Biochemist: The target is a DNA-binding transcriptional regulator of the MarR family, from Actinomycetes. The surface the binder covers combines one long helical stretch with strands and loops beside it, and it carries both acidic and basic side chains.

Target sequence: MTAVTDSPGHTESTPYLLIRLASTVDQLFADTARTHGLTAQQAHLICRLVGGPVQMAALGRQLGLEKSGLSGLVDRVERHGLVERVRDSCDRRMWWVRLTGQGQKTAHATHEEVMAGLEALTADLGPAEADLLKAVLERLLTDAPGDAAR

Starting binder, our first template: EEEEEEEEEEELEEELREAMEYYQAIQEDYNEEYPKLMKAYSILRRLERRAKGDKEKLKKIKKLKKKIDKIFDGYFERMDKAFKKIRELNKKLE

Predicted starting complex, target first:
């Protein structure tokens, strides 16, 4: 629900603004993924692989998916021709996932389009505002309780 | 006879180790270069926004993006080739 009032004294609190910003970012990513024929989750998968192959177990942890959910996701993206499974040379029960060449092109295009959209969100900020925003975000994310589950 | 089989298996295992080391070196080089290449894309995105309506600058920016794309393609081609060799050697040692 978008707030549209100009009334004095009616402002959204910081927590609600954070929720709305997160939703805006999520929607931008999902819309970008859709232009490439991918769900947001599929696009997240290929974006995690741009730095090189990742073990299936680690990829599951990074995406917050259990083994069966991850396997199904990888199957679907593999059918798109964007990733492939590779067995570990030393332990054939271990699997890695890597991007194909087409997968790399798609992941780079998706990443660049998302970054462009996010940069457009902040394009009207002056340099001082942009620096302050970055500093505040870094502080907030340093204190975030994101890794307690590990 | 038995010595020849052991020597042949040792040669295959050495080839596999070398292929794996080669693949790892490519991956390490790629990982070191990756943030630099992504920063270059970020700079080009900014220039592209500022060059709105300037066909000459936009063409030059597109050419620079293609140069970065070719660097990525080179890494992925070498990675793919190294992976194929690793798979072939693993089959022979099976």
């Amino acid at each position: 629900m978008t707030a549209v009032t100009d009334s004095p004294g009616h402002t959204e609190s910081t927590p609600y603004l954070l929720i709305r910003l997160a939703s805006t970012v999520d929607q931008l990513f999902a819309d970008t993924a859709r232009t490439h024929g991918l769900t947001a989750q599929q696009a997240h998968l290929i974006c995690r692989l741009v730095g090189g192959p990742v073990q299936m177990a680690a990829l599951g942890r990074q995406l917050g998916l259990e083994k069966s959910g991850l396997s199904g996701l990888v199957d679907r993206v593999e059918r798109h021709g964007l990733v492939e499974r590779v067995r570990d040379s030393c332990d054939r029960r271990m699997w890695w996932v890597r991007l194909t060449g087409q997968g790399q092109k798609t992941a780079h295009a998706t990443h660049e389009e998302v970054m462009a959209g996010l940069e457009a969100l902040t394009a009207d900020l002056g340099p001082a505002e942009a620096d302050l925003l970055k500093a505040v975000l870094e502080r907030l994310l340093t204190d975030a309780p994101g890794d307690a589950a590990r | 006879e038995e010595e020849e089989e052991e020597e042949e298996e040792e040669e295959l295992e050495e080839e596999l180790r070398e292929a794996m080391e080669y693949y790892q070196a490519i991956q390490e080089d790629y990982n070191e270069e990756y943030p630099k290449l992504m920063k270059a894309y970020s700079i080009l995105r900014r220039l592209e926004r500022r060059a709105k309506g300037d066909k000459e600058k936009l063409k030059k920016i597109k050419k620079l993006k293609k140069k970065i794309d070719k660097i990525f393609d080179g890494y992925f081609e070498r990675m793919d080739k190294a992976f194929k060799k690793i798979r072939e050697l693993n089959k022979k040692l099976e």

What touches what at the outset?

Structural biologist: Two binder helices do the work. On helix 1, Tyr23 packs on the target's Pro53, Tyr30 and Tyr34 on Val50, Met38 on His111, and Tyr41 on Glu112. Further along, Arg45 and Arg49 form salt bridges with Glu119. On helix 2, Phe72 and Phe76 lie against His108, Asp80 pairs with Arg98, and Phe83 covers Val86. No laboratory binding data support any of this: structures and outcomes alike are computed.

Biochemist: Take arginine in place of Lys65 and phenylalanine in place of Asp80, both on helix 2. What happens?

Structural biologist: Predicted affinity decreases, so the template stays. Lys65 has no steady target contact, whereas Asp80 pairs with the target's Arg98. The variant's pose is too uncertain to read new contacts, but phenylalanine has no charge to offer Arg98, which probably hurts.

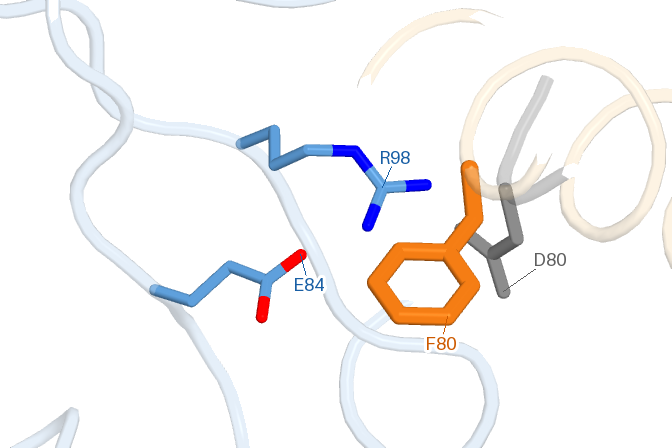
Phenylalanine in place of the binder's Asp80 (orange, old side chain gray), laid onto the earlier design's pose, with the target's Glu84 and Arg98 in blue. In every panel, a dashed line is a polar contact in that particular model; some don't hold up in repeat predictions, and the text doesn't count them.

Biochemist: Now two on helix 1: isoleucine in place of Met38 and methionine in place of Arg45.

Structural biologist: The modelled interaction gets weaker, and neither mutation is kept. In the template, Met38 packs on His111, while Arg45 lies on Met115 and Ala116 and pairs with Glu119. The new contacts can't be read reliably. Losing the positive charge opposite Glu119 is a likely cause, though the two changes aren't separated.

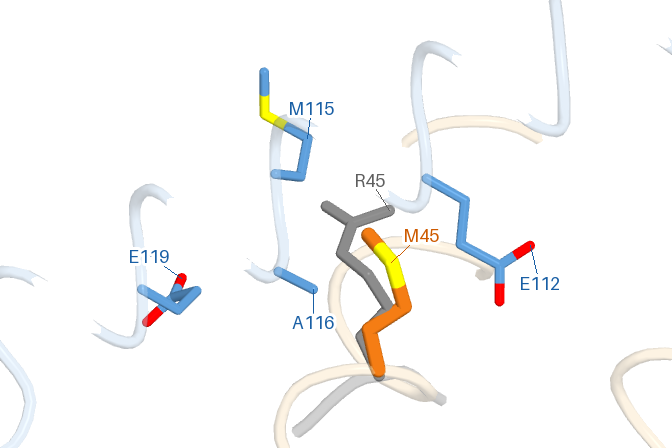
Methionine in place of the binder's Arg45, near the target's Glu112, Met115, Ala116 and Glu119.

Biochemist: What about histidine in place of Tyr41, methionine in place of Arg49 and histidine in place of Phe76?

Structural biologist: That design is also predicted to bind less well than the template, which remains. The old side chains pack on Glu112, pair with Glu119, and pack on Gln104 and His108, respectively. The replacements have no dependable modelled position. Methionine cannot replace arginine's charge, which may contribute, but the blame can't be divided among the three.

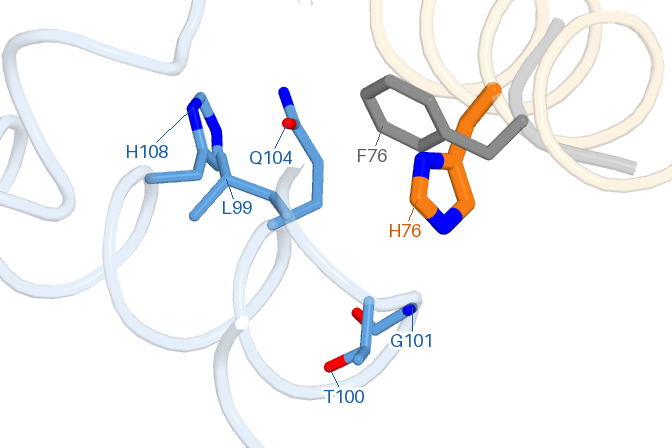
Histidine in place of the binder's Phe76, near the target's Leu99, Thr100, Gly101, Gln104 and His108.

Biochemist: Next, serine in place of Tyr30, tyrosine in place of Phe72 and leucine in place of Phe76.

Structural biologist: Predicted affinity is about unchanged, so the template stands. Ser30 loses the packing on Val50, and Leu76 keeps Gln104 but not His108. Tyr72 still packs on His108 and adds packing and a hydrogen bond to Gln104, while Gln27 gains a hydrogen bond to the backbone of Gly51. The new polar contacts perhaps offset the lost packing.

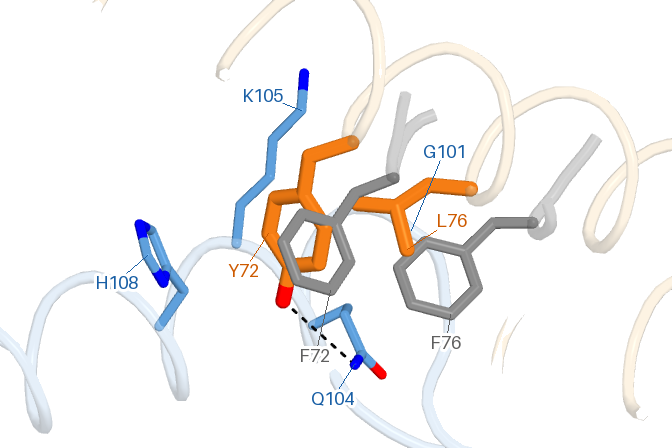
Leucine in place of the binder's Phe76 and tyrosine in place of Phe72, near the target's Gly101, Gln104, Lys105 and His108.

Biochemist: Consider leucine in place of Tyr23, with glutamine in place of Asp80.

Structural biologist: The modelled interaction weakens, and the template is retained. Tyr23 packs on Pro53 and Asp80 pairs with Arg98; the variant's own contacts are unclear. Glutamine is polar but uncharged, so a lost salt bridge is a plausible reason, with the leucine a possible accomplice.

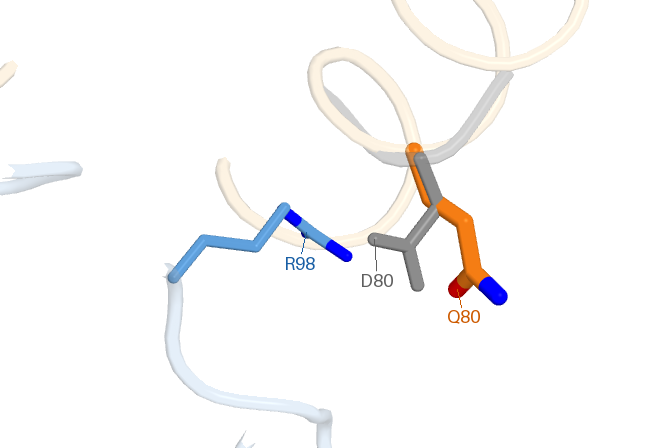
Glutamine in place of the binder's Asp80, laid onto the earlier design's pose, with the target's Arg98.

Biochemist: And glutamate in place of Gln27, together with valine in place of Tyr34?

Structural biologist: Predicted affinity decreases, and neither is carried forward. Gln27 only grazes Pro53, whereas Tyr34 packs on Val50. No trustworthy pose shows what replaces those contacts. Valine is much smaller than tyrosine and may cover Val50 poorly.

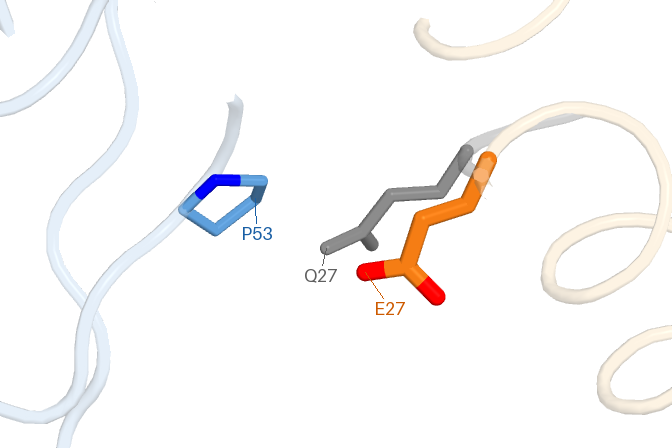
Glutamate in place of the binder's Gln27, laid onto the earlier design's pose, with the target's Pro53.

Biochemist: Position 34 again, this time arginine in place of Tyr34, plus leucine in place of Met79 on helix 2.

Structural biologist: Predicted affinity increases, and both mutations enter the template. Arg34 still packs on Val50, and Leu79 makes only slight contact with Arg98 and Gln104, much as Met79 did with Arg98. These contacts hardly explain the gain.

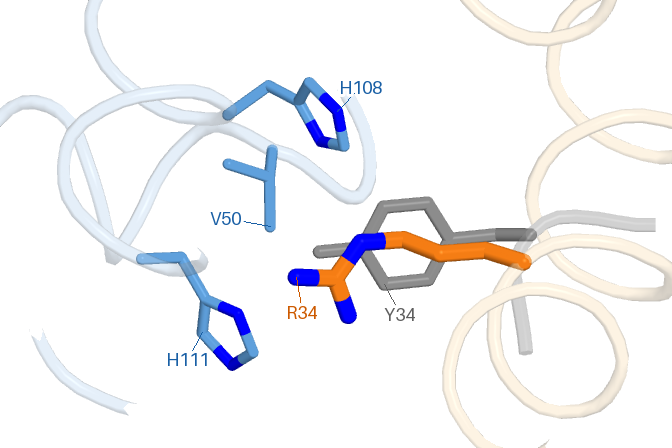
Arginine in place of the binder's Tyr34, near the target's Val50, His108 and His111.

Biochemist: On that new template, try tyrosine in place of Phe76 and aspartate in place of Glu94, near the binder's end.

Structural biologist: The modelled interaction gets stronger again, so both are kept. Tyr76 packs on Gln104 and Lys105 just as Phe76 did. Asp94 forms salt bridges with the target's Arg87 and Arg92, where Glu94 made only slight contact with Arg92. Tyr23 also gains packing on Arg98, and the binder's own Arg87 no longer crowds that like-charged residue. Better charge pairing is a reasonable inference.

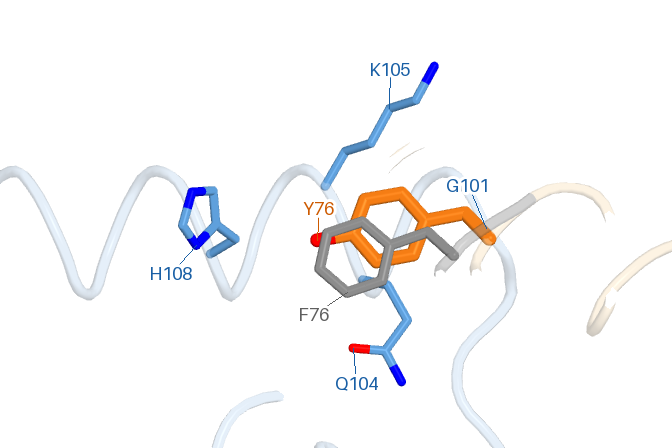
Tyrosine in place of the binder's Phe76, near the target's Gly101, Gln104, Lys105 and His108.

Biochemist: Then aspartate in place of Phe72, tyrosine in place of Phe83 and leucine in place of Ile86?

Structural biologist: There is little predicted difference, and the template doesn't change. Asp72 trades packing on His108 for a hydrogen bond to Gln104. Tyr83 keeps its packing on Glu84, Val86 and Arg98, and adds hydrogen bonds to Glu84 and the backbone of Arg85. Leu86 loses a slight touch on Val86. Elsewhere, Asn31 leaves Gly51 and Tyr76 leaves Lys105, so gains and losses may cancel.

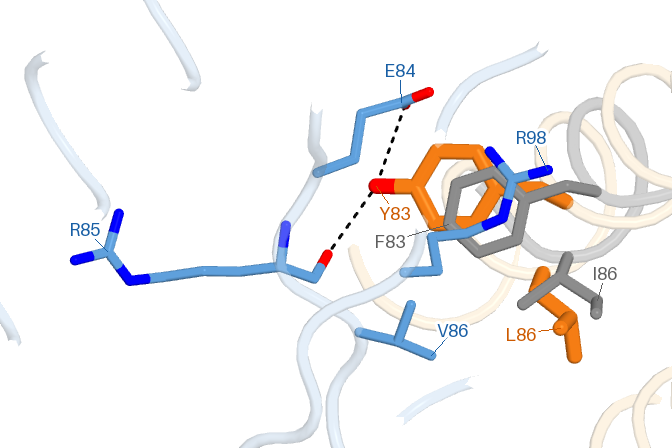
Tyrosine in place of the binder's Phe83 and leucine in place of Ile86, near the target's Glu84, Arg85, Val86 and Arg98.

Biochemist: Three more on helix 2: tyrosine in place of Asp73, glutamate in place of Leu79 and asparagine in place of Phe83.

Structural biologist: Predicted affinity drops sharply, and the template holds. There are new contacts: Tyr73 packs on Lys105, Glu79 hydrogen-bonds to Gln104, and Tyr41 to His108. But Asn83 keeps only Arg98, losing Glu84 and Val86, and Tyr23 loses its packing on Arg98. Asparagine is probably too small and polar to replace phenylalanine against Val86, though the trio can't be untangled.

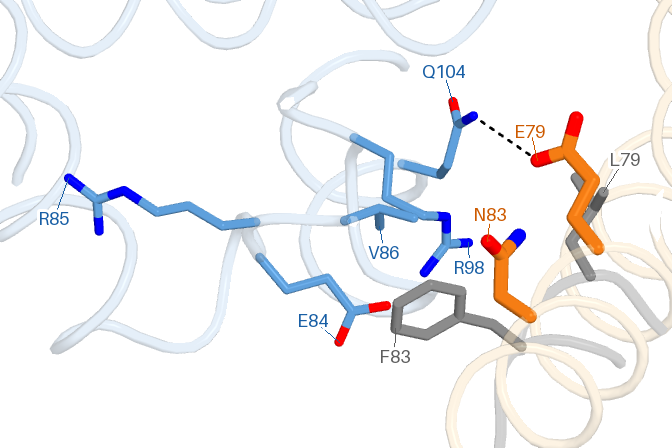
Asparagine in place of the binder's Phe83 and glutamate in place of Leu79, near the target's Glu84, Arg85, Val86, Arg98 and Gln104.

Biochemist: What follows from lysine in place of Arg17, glutamine in place of Arg45 and serine in place of Asp73?

Structural biologist: The modelled interaction gets weaker, and none of them is adopted. Arg45 now bridges both Glu112 and Glu119 in the template; Gln45 merely grazes Glu112 and Ala116. Arg49 loses its salt bridge with Glu119, although Arg46 gains one. Lys17 and Ser73 give up only slight contacts. The uncharged glutamine is the likeliest weakness.

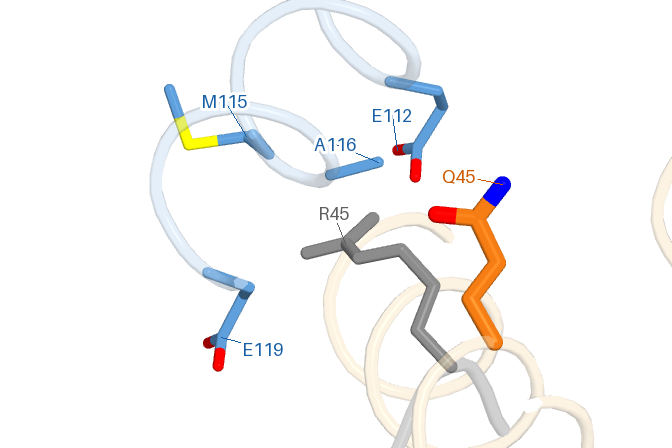
Glutamine in place of the binder's Arg45, near the target's Glu112, Met115, Ala116 and Glu119.

Biochemist: Suppose two hydroxyls go: phenylalanine in place of Tyr30 and phenylalanine in place of Tyr76.

Structural biologist: Predicted affinity stays about level, so the template is left alone. Phe76 packs on Gln104 and Lys105 as Tyr76 does, and position 30 makes only slight contact either way. Arg34 gains a hydrogen bond to the backbone of Val50, but the binder's Arg87 again sits close to the target's Arg98. At position 76, the aromatic ring seems to matter more than the hydroxyl.

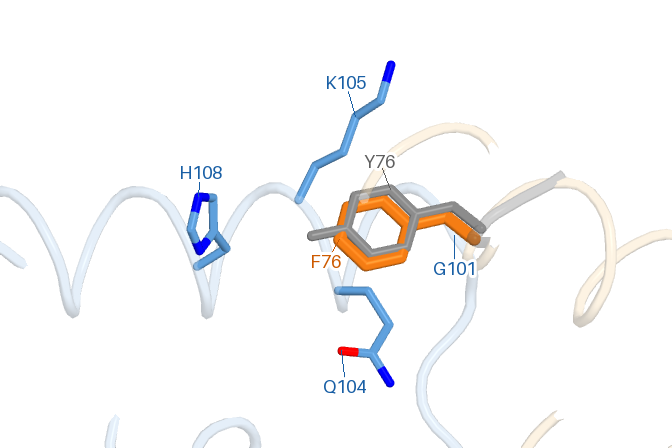
Phenylalanine in place of the binder's Tyr76, near the target's Gly101, Gln104, Lys105 and His108.

Biochemist: How about histidine in place of Tyr23, asparagine in place of Arg45 and glutamate in place of Asp73?

Structural biologist: This one is predicted to be far weaker than the template, which stays. His23 loses packing on Pro53 and Arg98 and a hydrogen bond to Arg98. Asn45 loses both salt bridges, and Glu73 touches Lys105 as lightly as Asp73 did. Ser42 gains a hydrogen bond to Glu119. Losing contacts at 23 and 45 together may explain the size of the drop.

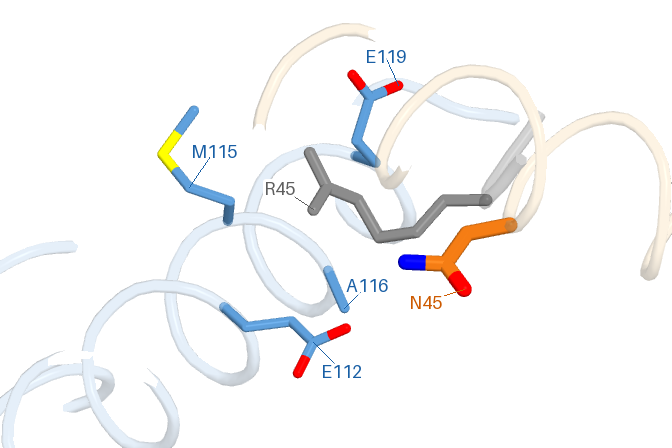
Asparagine in place of the binder's Arg45, near the target's Glu112, Met115, Ala116 and Glu119.

Biochemist: Lysine in place of Arg17 returns, now with tryptophan in place of Met20 and lysine in place of the binder's Arg87.

Structural biologist: Predicted affinity increases, and all three join the template. Trp20 packs on Val86, where Met20 only brushed Ser89. Lys87 keeps the salt bridge with Glu84, and Lys17 drops a slight touch on Cys90. Tyr30 now packs on and hydrogen-bonds to Gln104, and Asp73 pairs with Lys105. Tryptophan's large nonpolar surface probably helps, but no design tests it alone.

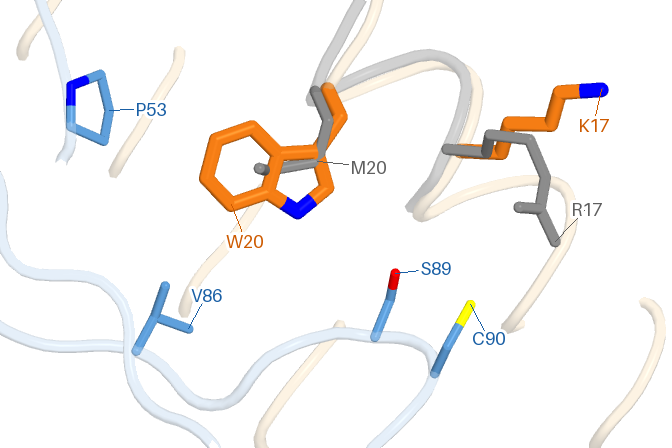
Tryptophan in place of the binder's Met20 and lysine in place of Arg17, near the target's Pro53, Val86, Ser89 and Cys90.

Biochemist: On this template, leucine in place of Arg45 and alanine in place of Lys87?

Structural biologist: The modelled interaction weakens, and the template is unchanged. Leu45 still packs on Ala116 and Glu119 but loses the salt bridges with Glu112 and Glu119. Ala87 loses the one with Glu84, and Asn90 lets go of Val86 and the backbone of Arg87. Missing charge pairs are the natural suspect.

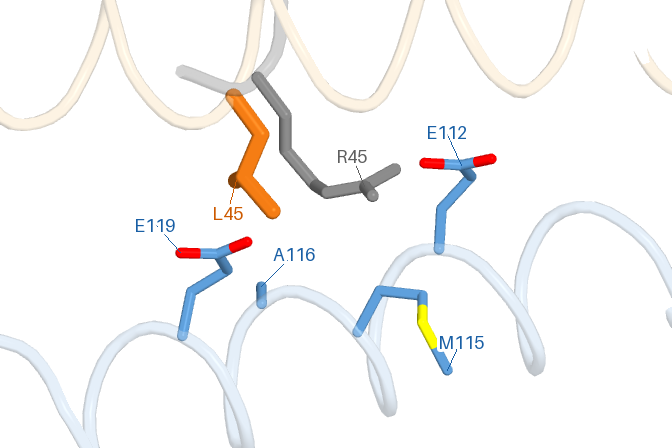
Leucine in place of the binder's Arg45, near the target's Glu112, Met115, Ala116 and Glu119.

Biochemist: So which design comes out on top?

Structural biologist: The template just described, with predicted affinity far above the start. It carries lysine in place of Arg17, tryptophan in place of Met20, arginine in place of Tyr34, tyrosine in place of Phe76, leucine in place of Met79, lysine in place of Arg87 and aspartate in place of Glu94.

Best design: EEEEEEEEEEELEEELKEAWEYYQAIQEDYNEERPKLMKAYSILRRLERRAKGDKEKLKKIKKLKKKIDKIFDGYYERLDKAFKKIKELNKKLD

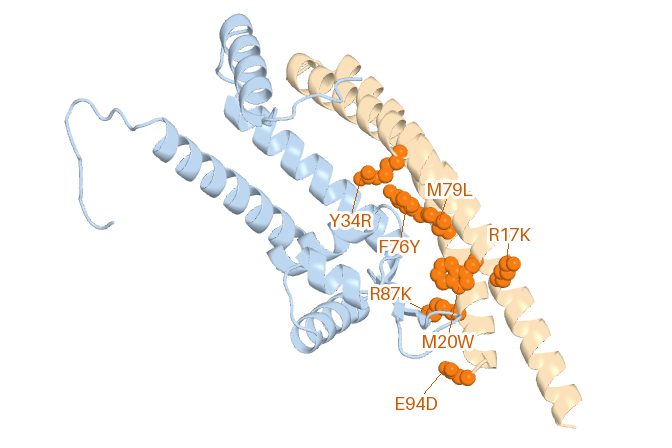
The whole final complex, target pale blue and binder pale orange, with the side chains that differ from the start as orange spheres.

Biochemist: What does this target want from a binder?

Structural biologist: The predictions favor charge matched to charge. Position 45 wants arginine, facing Glu112 and Glu119: methionine, glutamine, asparagine and leucine all appear in weaker designs, though always with other changes. Arg49 likely serves the same acidic patch. Position 80 wants an acid for Arg98, since phenylalanine and glutamine both coincide with losses. Asp94 suits Arg87 and Arg92, and Lys87 suits Glu84.

Biochemist: And the packing positions?

Structural biologist: Tyrosine looks best at 23, against Pro53 and Arg98; leucine and histidine there come with weaker predictions. Position 83 favors a large aromatic over Val86, either phenylalanine or tyrosine, and tryptophan at 20 appears to extend that cover. Position 76 accepts phenylalanine or tyrosine, while histidine is doubtful. At 34, a long side chain such as arginine seems preferable to valine. Positions 30 and 72 look tolerant. What to avoid is removing charge opposite Glu119 or Arg98, or shrinking the aromatics at 23 and 83. Most mutations came in groups, so these are leanings for experiments to test.